# A Nanobody on a Peptidase: Reading the Interface One Replacement at a Time

The surface our binder covers belongs to a peptidase from Oricola, possibly one domain of a longer protein. Two helices supply one side of this surface, with charged residues along the first and greasy ones on the second. Beside them runs a strand that alternates glutamates with valine and isoleucine. The binder is a nanobody, a single antibody domain that makes contact mainly through three loops, CDR1, CDR2 and CDR3. Both chains are numbered sequentially.

Target: MHADSDRREREELNAARKRGDILALSEILDRLPGGIGDNVIEVEIDREHGRFLYEIYYLGADGRRREITVDARDASILERGDD

Starting binder: QVQLVESGGGSVQAGGSLRLSCAASGNIGSLYTLGWFRQAPGKEREGVAALVLLLDKAYYADSVKGRFTVSLDNAKNTVYLQMNSLKPEDTALYYCAAGGRILILGVLRAEEYDYWGQGTQVTVSA

Predicted starting complex, target first:
């Protein structure tokens, strides 16, 4: 079951980006609070209530792994693990 | 369930070119990072080139910058490594790798990748 939905995830993301429904990941990284975008370790994609979310893991100024979750539509911050 | 099959390896004289291919099948729609690695006898496996799909950005080891190009043909689900100006030091077993995480700082680290091909041998003679 999950295999069929997984097979289409990247295609769905690219289509949404081309329609303007979500921002390009590079633009989202540019909009993050100061210093985060240059220190991103990895990004995970999630879905919640029919929306794409990016869970962004980054290296904080203290060298610790931190997380910020943003809405793919506008880069609004939904959750921040270092506050 | 992702399967990766490399091809295109072979023997070539220094200064020559080769193109490696990596055909991907299975649950590939959730792959976001594709990489090429290599291992020469007696050495550690090292990252060579990688492509982060949602960023449309390629990353290269310093030793291959300007000589190697990684690319993706979405229609064929095939990743390529174009290797130009080959040197004897490029002799190695080359592996295709893929992962479901969007890797940035760790994009050339082998331990970050989930799926691996069997490897294809590249031999560059002086």
């Amino acid at each position: 079951m999950h295999a069929d939905s997984d097979r289409r995830e990247r295609e769905e993301l690219n289509a949404a980006r081309k329609r303007g429904d979500i921002l390009a990941l590079s633009e989202i990284l540019d909009r993050l609070p100061g210093g985060i975008g240059d220190n991103v370790i990895e990004v995970e994609i999630d879905r919640e209530h029919g929306r794409f979310l990016y869970e962004i893991y980054y290296l904080g100024a203290d060298g610790r792994r931190r997380e910020i979750t943003v809405d793919a539509r506008d880069a609004s911050i939904l959750e921040r693990g270092d506050d | 369930q992702v399967q990766l099959v490399e091809s295109g390896g072979g023997s070539v004289q220094a200064g020559g070119s080769l193109r490696l291919s990596c055909a991907a099948s299975g649950n590939i729609g959730s792959l976001y990072t594709l990489g090429w690695f290599r291992q020469a006898p007696g050495k550690e496996r090292e990252g060579v080139a990688a492509l982060v799909l949602l960023l449309d950005k390629a990353y290269y080891a310093d030793s291959v910058k300007g000589r190697f190009t990684v690319s993706l043909d979405n229609a064929k689900n095939t990743v390529y490594l174009q290797m130009n100006s080959l040197k004897p030091e490029d002799t190695a077993l080359y592996y295709c790798a893929a992962g479901g995480r969007i890797l940035i700082l760790g994009v050339l680290r082998a331990e970050e990748y989930d799926y691996w091909g069997q490897g294809t041998q590249v031999t560059v003679s002086a």

In the starting complex, CDR1 sits over the first helix. Binder Ile28, Gly29 and Leu31 make backbone hydrogen bonds with target Arg10, while Tyr32 bonds to Glu9. CDR2 lays Leu53, Leu54 and Leu55 across Arg10, Leu25, Ser26 and Leu29. CDR3 runs along the strand, where Ile102, Ile104 and Leu105 pair with its backbone and Arg101 faces Glu42.

The structures and the verdicts on binding are all computed, and no experiment stands behind them. Each candidate is compared with the template, meaning the best design so far.

## Leu55 to Ala, Arg101 to Asn, Ile102 to Thr

For the binder in complex with the target, this triple variant is predicted to reduce affinity greatly, so the template stays. Leu55 was resting on Leu25, Ser26 and Leu29, Arg101 was paired with Glu42, and Ile102 was packed against Leu25, Val43 and Ile45. The prediction offers no trustworthy placement for the new side chains. Losing greasy bulk and a positive charge together probably hurts, but we can't divide the blame.

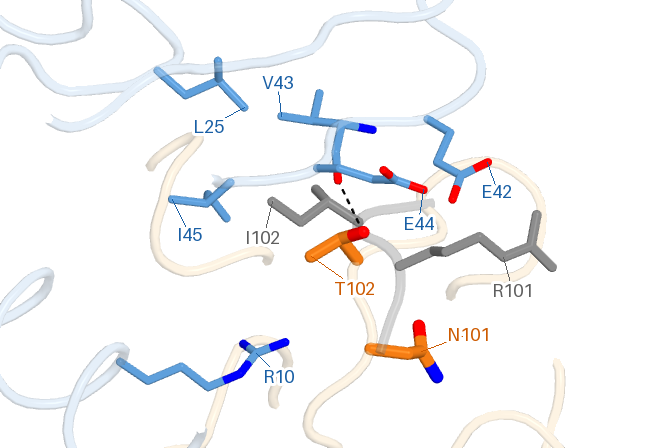
Close-up of Ile102 to Thr and Arg101 to Asn near target residues Arg10, Leu25, Glu42, Val43, Glu44 and Ile45, with the old side chains gray, the new ones orange and the target blue. Only one of the repeated predictions is pictured each time, with dashes for its possible hydrogen bonds; a bond that most other predictions lack is treated as absent in the text.

## Gly29 to Val

Once Gly29 becomes Val, the binder is expected to grip the target far more loosely than the template does, and the replacement is dropped. Gly29 shared a backbone-to-backbone hydrogen bond with Arg10. Val29 bonds through its backbone to Asn14 instead, and packs there. Ile28 loses its bond to Arg10, and Tyr32 loses its bond to Glu9 and its packing on Leu13. Valine's extra size probably doesn't fit where glycine sat.

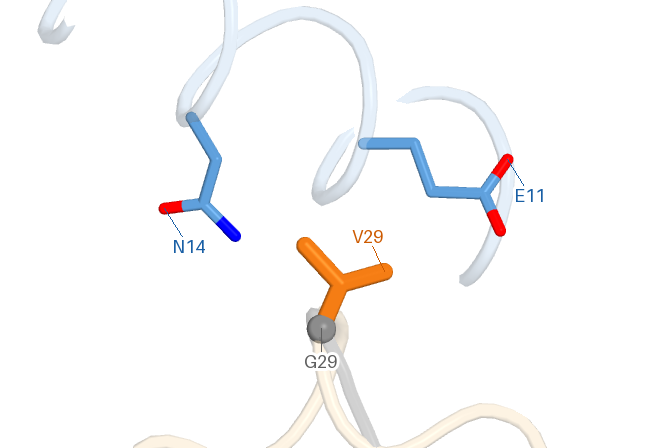
Close-up of Gly29 to Val near target residues Glu11 and Asn14, with the old binder laid onto the new pose.

## Gly29 to Pro

The same position, now with proline: this replacement leaves what is predicted to be a much weaker binder, and the template holds. Glycine's backbone bond with Arg10 is the contact at stake, and no reliable pose shows what proline does in its place. Proline is both bulkier and stiffer than glycine, which may be why the loop doesn't tolerate it.

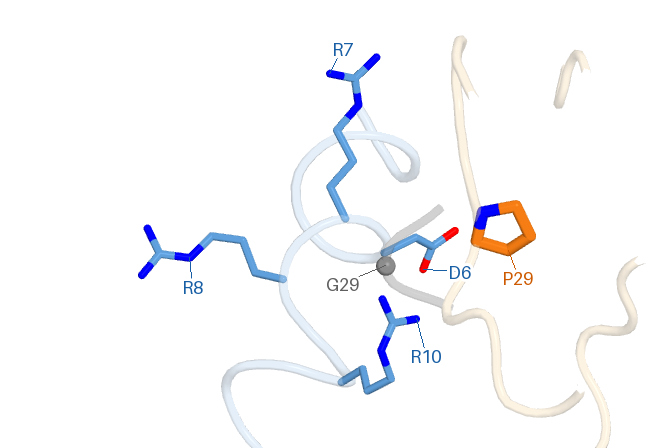
Close-up of Gly29 to Pro near target residues Asp6, Arg7, Arg8 and Arg10, with the variant laid onto the earlier design's pose.

## Leu31 to Ile, Gly100 to Arg, Glu112 to Ser

These three replacements against this target: favorable, by prediction. All three carry forward, so the template now has Ile31, Arg100 and Ser112. Ile31 keeps the backbone bond to Arg10 that Leu31 made. Gly100 had no steady contact, and Arg100 only grazes Met1. Glu112 sat near Glu42, negative beside negative, and Ser112 removes that clash of charge, which may help. Nearby, Leu103 now packs on Glu42, while Arg101, Ile102 and Leu105 each give up some packing. The three arrive together, so none earns the credit alone.

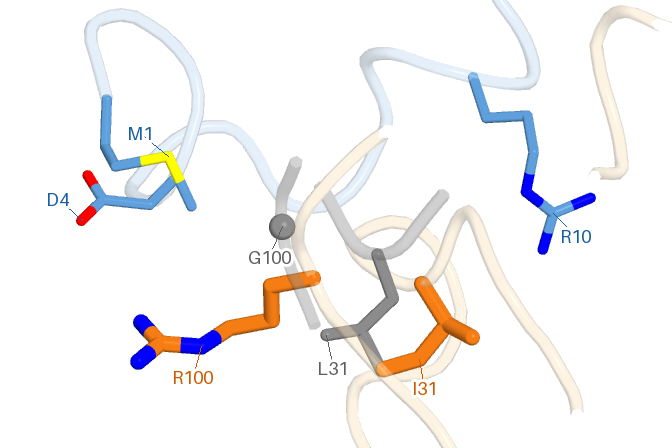
Close-up of Leu31 to Ile and Gly100 to Arg near target residues Met1, Asp4 and Arg10.

## Asn27 to Ile

Entry note: the Ile27 variant is predicted to bind about as tightly as the template, and it is not carried forward. Asn27 packs on Arg7 from the edge of CDR1, and Ile27 does the same. Trading a polar side chain for a greasy one seems to matter little here, perhaps because the contact itself survives.

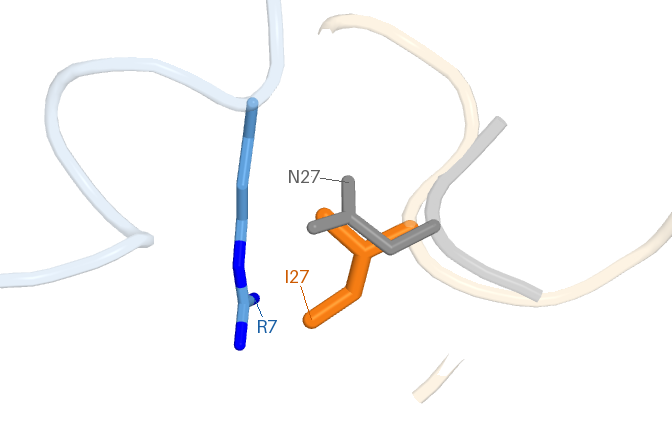
Close-up of Asn27 to Ile near target residue Arg7.

## Ile28 to Asp, Leu54 to Met

For the binder in complex with the target, this pair is predicted to reduce affinity, and the template stays. Asp28 loses the backbone bond to Arg10 and merely brushes Arg7. Met54 reaches further than Leu54 did, touching Leu13 and Tyr54 as well as Leu25. Meanwhile, Asn27 lets go of Arg7, and Tyr32 loses its bonds to Glu9 and to the backbone of Arg10. Which replacement does the damage? This candidate alone can't say.

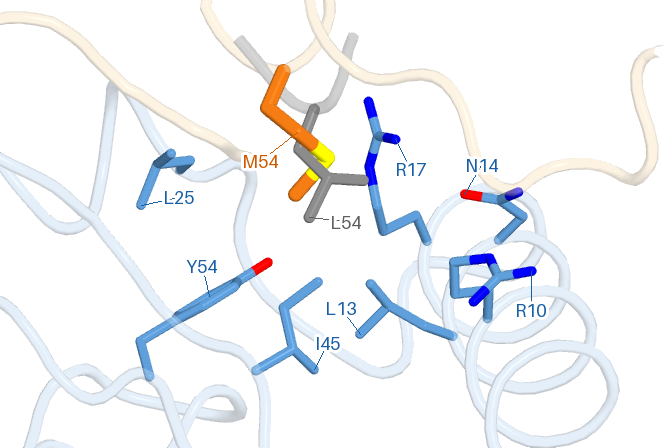
Close-up of Leu54 to Met near target residues Arg10, Leu13, Asn14, Arg17, Leu25, Ile45 and Tyr54.

## Leu54 to Met

Here is methionine by itself. Once it is in place, the binder is expected to grip the target about as tightly as the template does, and Leu54 is kept. Met54 again adds Leu13 and Tyr54 to its contact with Leu25, but Tyr32 loses its bond to the backbone of Arg10. Both side chains are greasy and similar in size, which fits an even result. It also suggests that Asp28 was the main trouble in the previous pair.

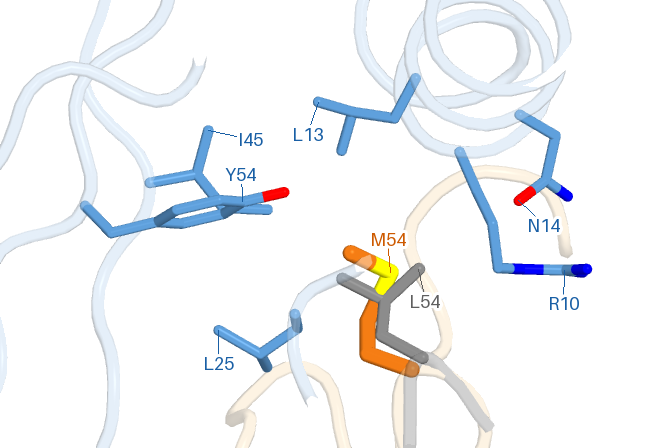
Close-up of Leu54 to Met near target residues Arg10, Leu13, Asn14, Leu25, Ile45 and Tyr54.

## Leu103 to Lys

This replacement leaves what is predicted to be a weaker binder, so Leu103 stays. On paper that is surprising. Leu103 packs on Glu42, and Lys103 keeps that packing while adding a salt bridge to the same residue. The listed contacts don't explain the loss. The lesson is one of caution: a new charge pair doesn't guarantee a better predicted interface.

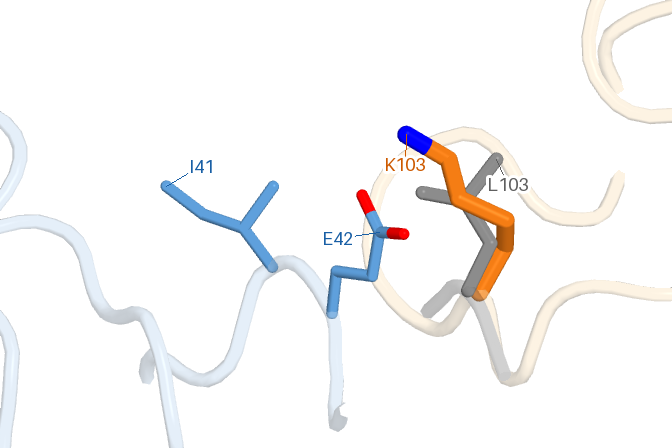
Close-up of Leu103 to Lys near target residues Ile41 and Glu42.

## Ile28 to Phe, Arg101 to Pro, Leu105 to Pro

These three against the target: strongly unfavorable, by prediction, and none is kept. Ile28 held Arg10 through its backbone, Arg101 held Glu42 by charge, and Leu105 both paired with and packed on Ile41. No dependable pose shows what replaces them. Proline at 101 certainly removes the positive charge facing Glu42, a likely part of the cost, though the three changes can't be separated.

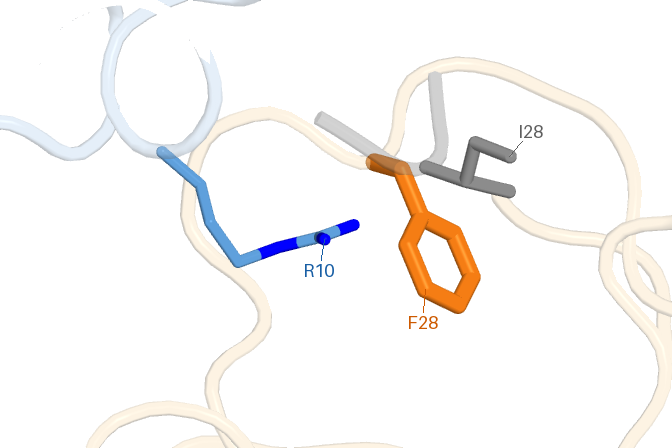
Close-up of Ile28 to Phe near target residue Arg10, with the variant laid onto the earlier design's pose.

## Gly29 to Pro, Leu53 to Phe

Entry note: this variant is predicted to bind much less tightly than the template, which is unchanged. Gly29 was lightly touching Asp6, Arg7, Glu9 and Arg10. Pro29 moves to Glu11 and bonds through its backbone to Asn14. Leu53 had packed on Arg10, whereas Phe53 only skims Arg17. Tyr32 loses its bonds to Glu9 and to the Arg10 backbone. Proline at 29 also failed alone on the earlier template, so it is a fair suspect, but phenylalanine's share is unknown.

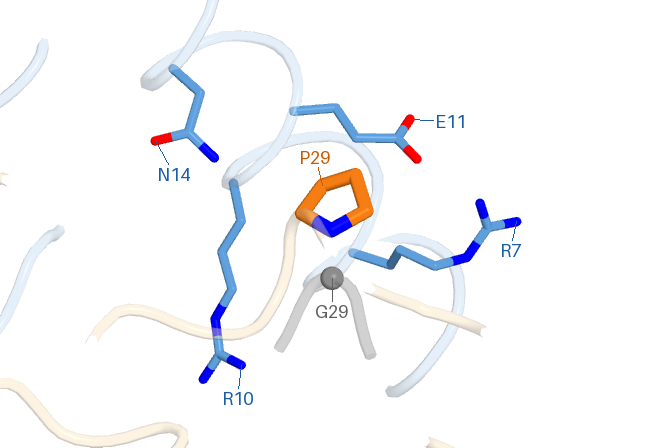
Close-up of Gly29 to Pro near target residues Arg7, Arg10, Glu11 and Asn14.

## Ile28 to Leu, Leu53 to Trp, Leu55 to Asp

For the binder in complex with the target, this trio is predicted to reduce affinity greatly, and the template stands. Yet several contacts look respectable. Leu28 keeps the backbone bond to Arg10, Trp53 packs on Arg10 and Asn14 and bonds to Asn14, and Asp55 bonds to Ser26. Against that, Asp55 no longer packs on Leu29, and Tyr32 loses both its hydrogen bonds. A negative charge beside greasy Leu25 is a plausible culprit, but not an isolated one.

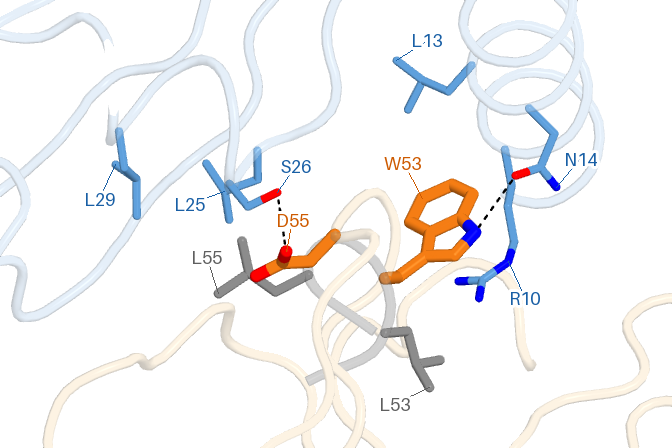
Close-up of Leu55 to Asp and Leu53 to Trp near target residues Arg10, Leu13, Asn14, Leu25, Ser26 and Leu29.

## Ile31 to Pro

Once Ile31 becomes Pro, the binder is expected to grip the target far more loosely than the template does, so Ile31 remains. Its backbone was bonded to Arg10, and proline yields no pose clear enough to show whether that bond survives. Proline's stiffness probably disturbs this stretch of CDR1.

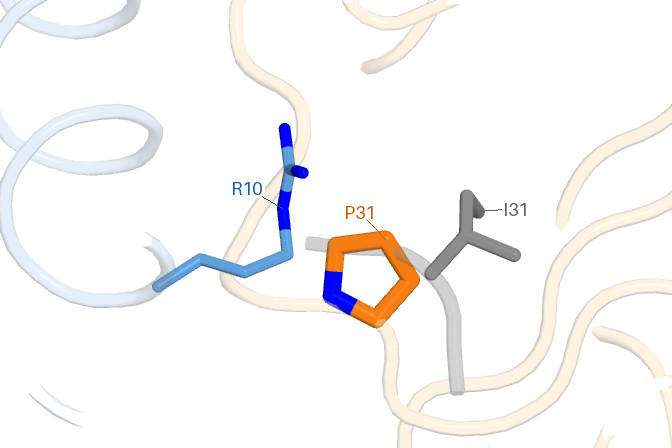
Close-up of Ile31 to Pro near target residue Arg10.

## Ile28 to Pro, Ser30 to Thr, Leu55 to Phe

This set leaves what is predicted to be a much weaker binder, and nothing carries over. Pro28 keeps the backbone bond to Arg10, and Thr30 grazes Ala3, Asp6, Arg7 and Arg10 where Ser30 grazed only Arg7. Phe55 holds Leu25 and meets Tyr54, but leaves Ser26 and Leu29. Tyr32 loses both hydrogen bonds, and Leu53 comes off Arg10. Phenylalanine may simply be too large for leucine's place, though two other changes came with it.

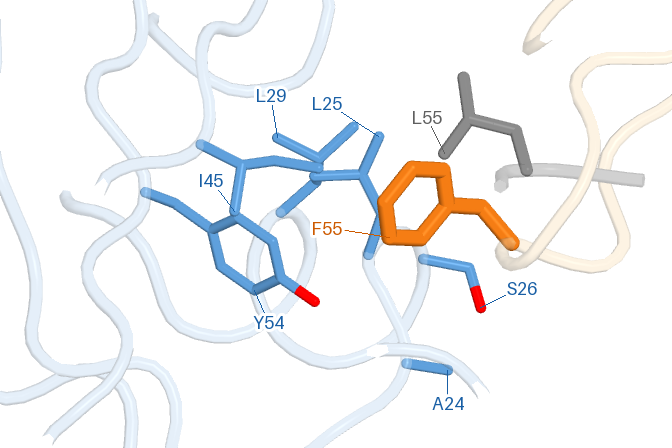
Close-up of Leu55 to Phe near target residues Ala24, Leu25, Ser26, Leu29, Ile45 and Tyr54.

## Ser30 to Pro, Leu103 to Ile

This pair against the target: unfavorable, by prediction, and the template is kept. Pro30 packs on Asp6, and Ile103 packs on Glu42 just as Leu103 did. The losses lie elsewhere: Tyr32 gives up its bonds to Glu9 and the Arg10 backbone, and Leu53 leaves Arg10. Stiff proline may have shifted CDR1, but the pair isn't separated.

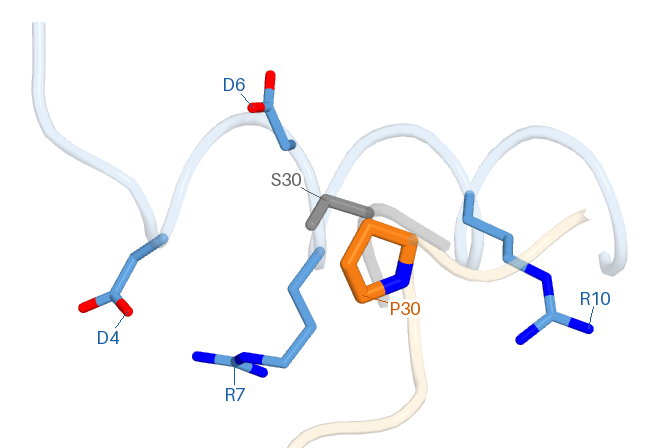
Close-up of Ser30 to Pro near target residues Asp4, Asp6, Arg7 and Arg10.

## Ile102 to Leu

Entry note: the Leu102 variant is predicted to bind more tightly than the template, so Leu102 carries forward. Both residues pair backbone to backbone with Val43 and pack on it, but Leu102 gives up Ile45. The contacts therefore don't explain the gain. Chemically it is a small step, one greasy side chain for another of equal size.

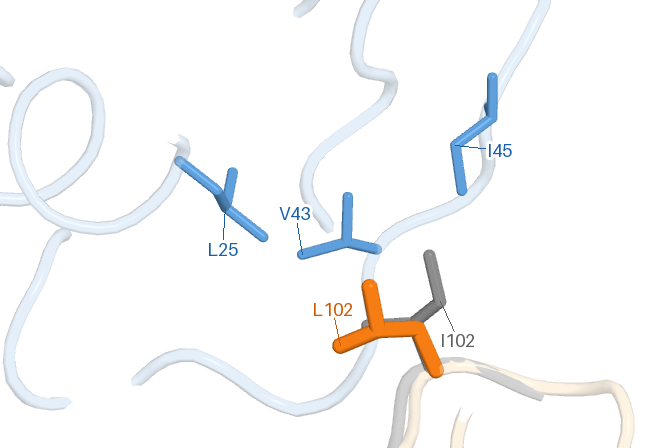
Close-up of Ile102 to Leu near target residues Leu25, Val43 and Ile45.

## Gly99 to Ala, Leu102 to Ile

For the binder in complex with the target, this pair is predicted to enhance affinity, and the template now carries Ala99 and Ile102. Ile102 packs on Leu25, Val43 and Ile45 and keeps its pairing with Val43. Ala99, like Gly99, has no steady contact of its own. Arg101 regains its packing on Glu42 and adds a salt bridge to Glu44, while Ser30 packs on Glu9. Since position 102 is back to isoleucine, this design differs from the template of two steps ago only by Ala99. That comparison favors alanine, perhaps through an indirect effect on the loop.

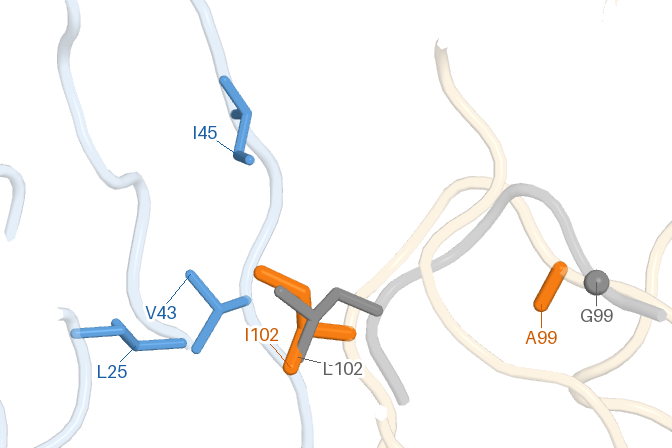
Close-up of Leu102 to Ile and Gly99 to Ala near target residues Leu25, Val43 and Ile45.

## Tyr32 to Arg, Ile102 to Leu, Leu103 to Glu

Once these three are made, the binder is expected to grip the target far more loosely than the template does, and none is kept. Tyr32 was bonded to Glu9 and packed on Glu9, Arg10 and Ile45, Ile102 was packed on Leu25, Val43 and Ile45, and Leu103 lay against Glu42. No trustworthy pose shows the new contacts. Putting a negative charge where Leu103 met Glu42 is likely unwelcome, but its share is unproven.

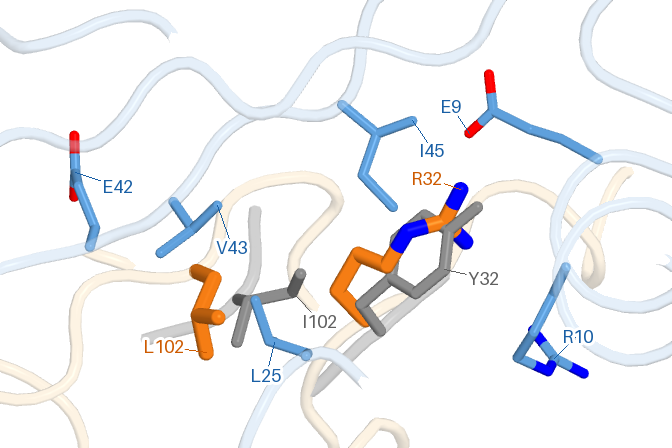
Close-up of Ile102 to Leu and Tyr32 to Arg near target residues Glu9, Arg10, Leu25, Glu42, Val43 and Ile45, with the variant laid onto the earlier design's pose.

## The Best Design and What This Target Wants

That completes the series. The overall best is the template with Ile31, Ala99, Arg100 and Ser112, predicted to be far better than the starting binder.

Final binder: QVQLVESGGGSVQAGGSLRLSCAASGNIGSIYTLGWFRQAPGKEREGVAALVLLLDKAYYADSVKGRFTVSLDNAKNTVYLQMNSLKPEDTALYYCAAARRILILGVLRAESYDYWGQGTQVTVSA

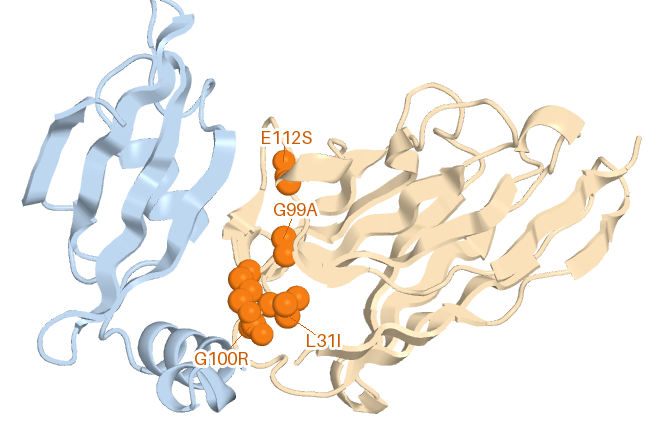
The whole final complex, with the target pale blue, the binder pale orange and the side chains that differ from the start shown as orange spheres.

What do the predictions favor? In CDR1, a backbone free to meet the first helix. Gly29 should stay small, since valine and proline each failed alone, and position 31 accepts leucine or isoleucine but not proline. Aspartate at 28 looks harmful. Tyr32 holds Glu9 and Arg10 and is worth keeping, though its one replacement was tested in company.

In CDR2, the predictions favor greasy, medium-sized side chains. Leucine and methionine are about equal at 54. At 55, alanine, aspartate and phenylalanine all appeared in losing sets, which supports leucine without proving it.

In CDR3, they favor a greasy residue at 102, either isoleucine or leucine, pairing with Val43. Arg101 suits Glu42 and Glu44, and Leu103 is better left alone, since even lysine did worse. Ile104 and Leu105 pair along the strand; 104 was never varied, and 105 only within a losing set. Alanine at 99 looks helpful, and removing the negative charge at 112 may be.

Above all, avoid proline at the tested CDR1 contacts and negative charge facing the target's glutamates, and don't trust a gained contact by itself to mean a better binder.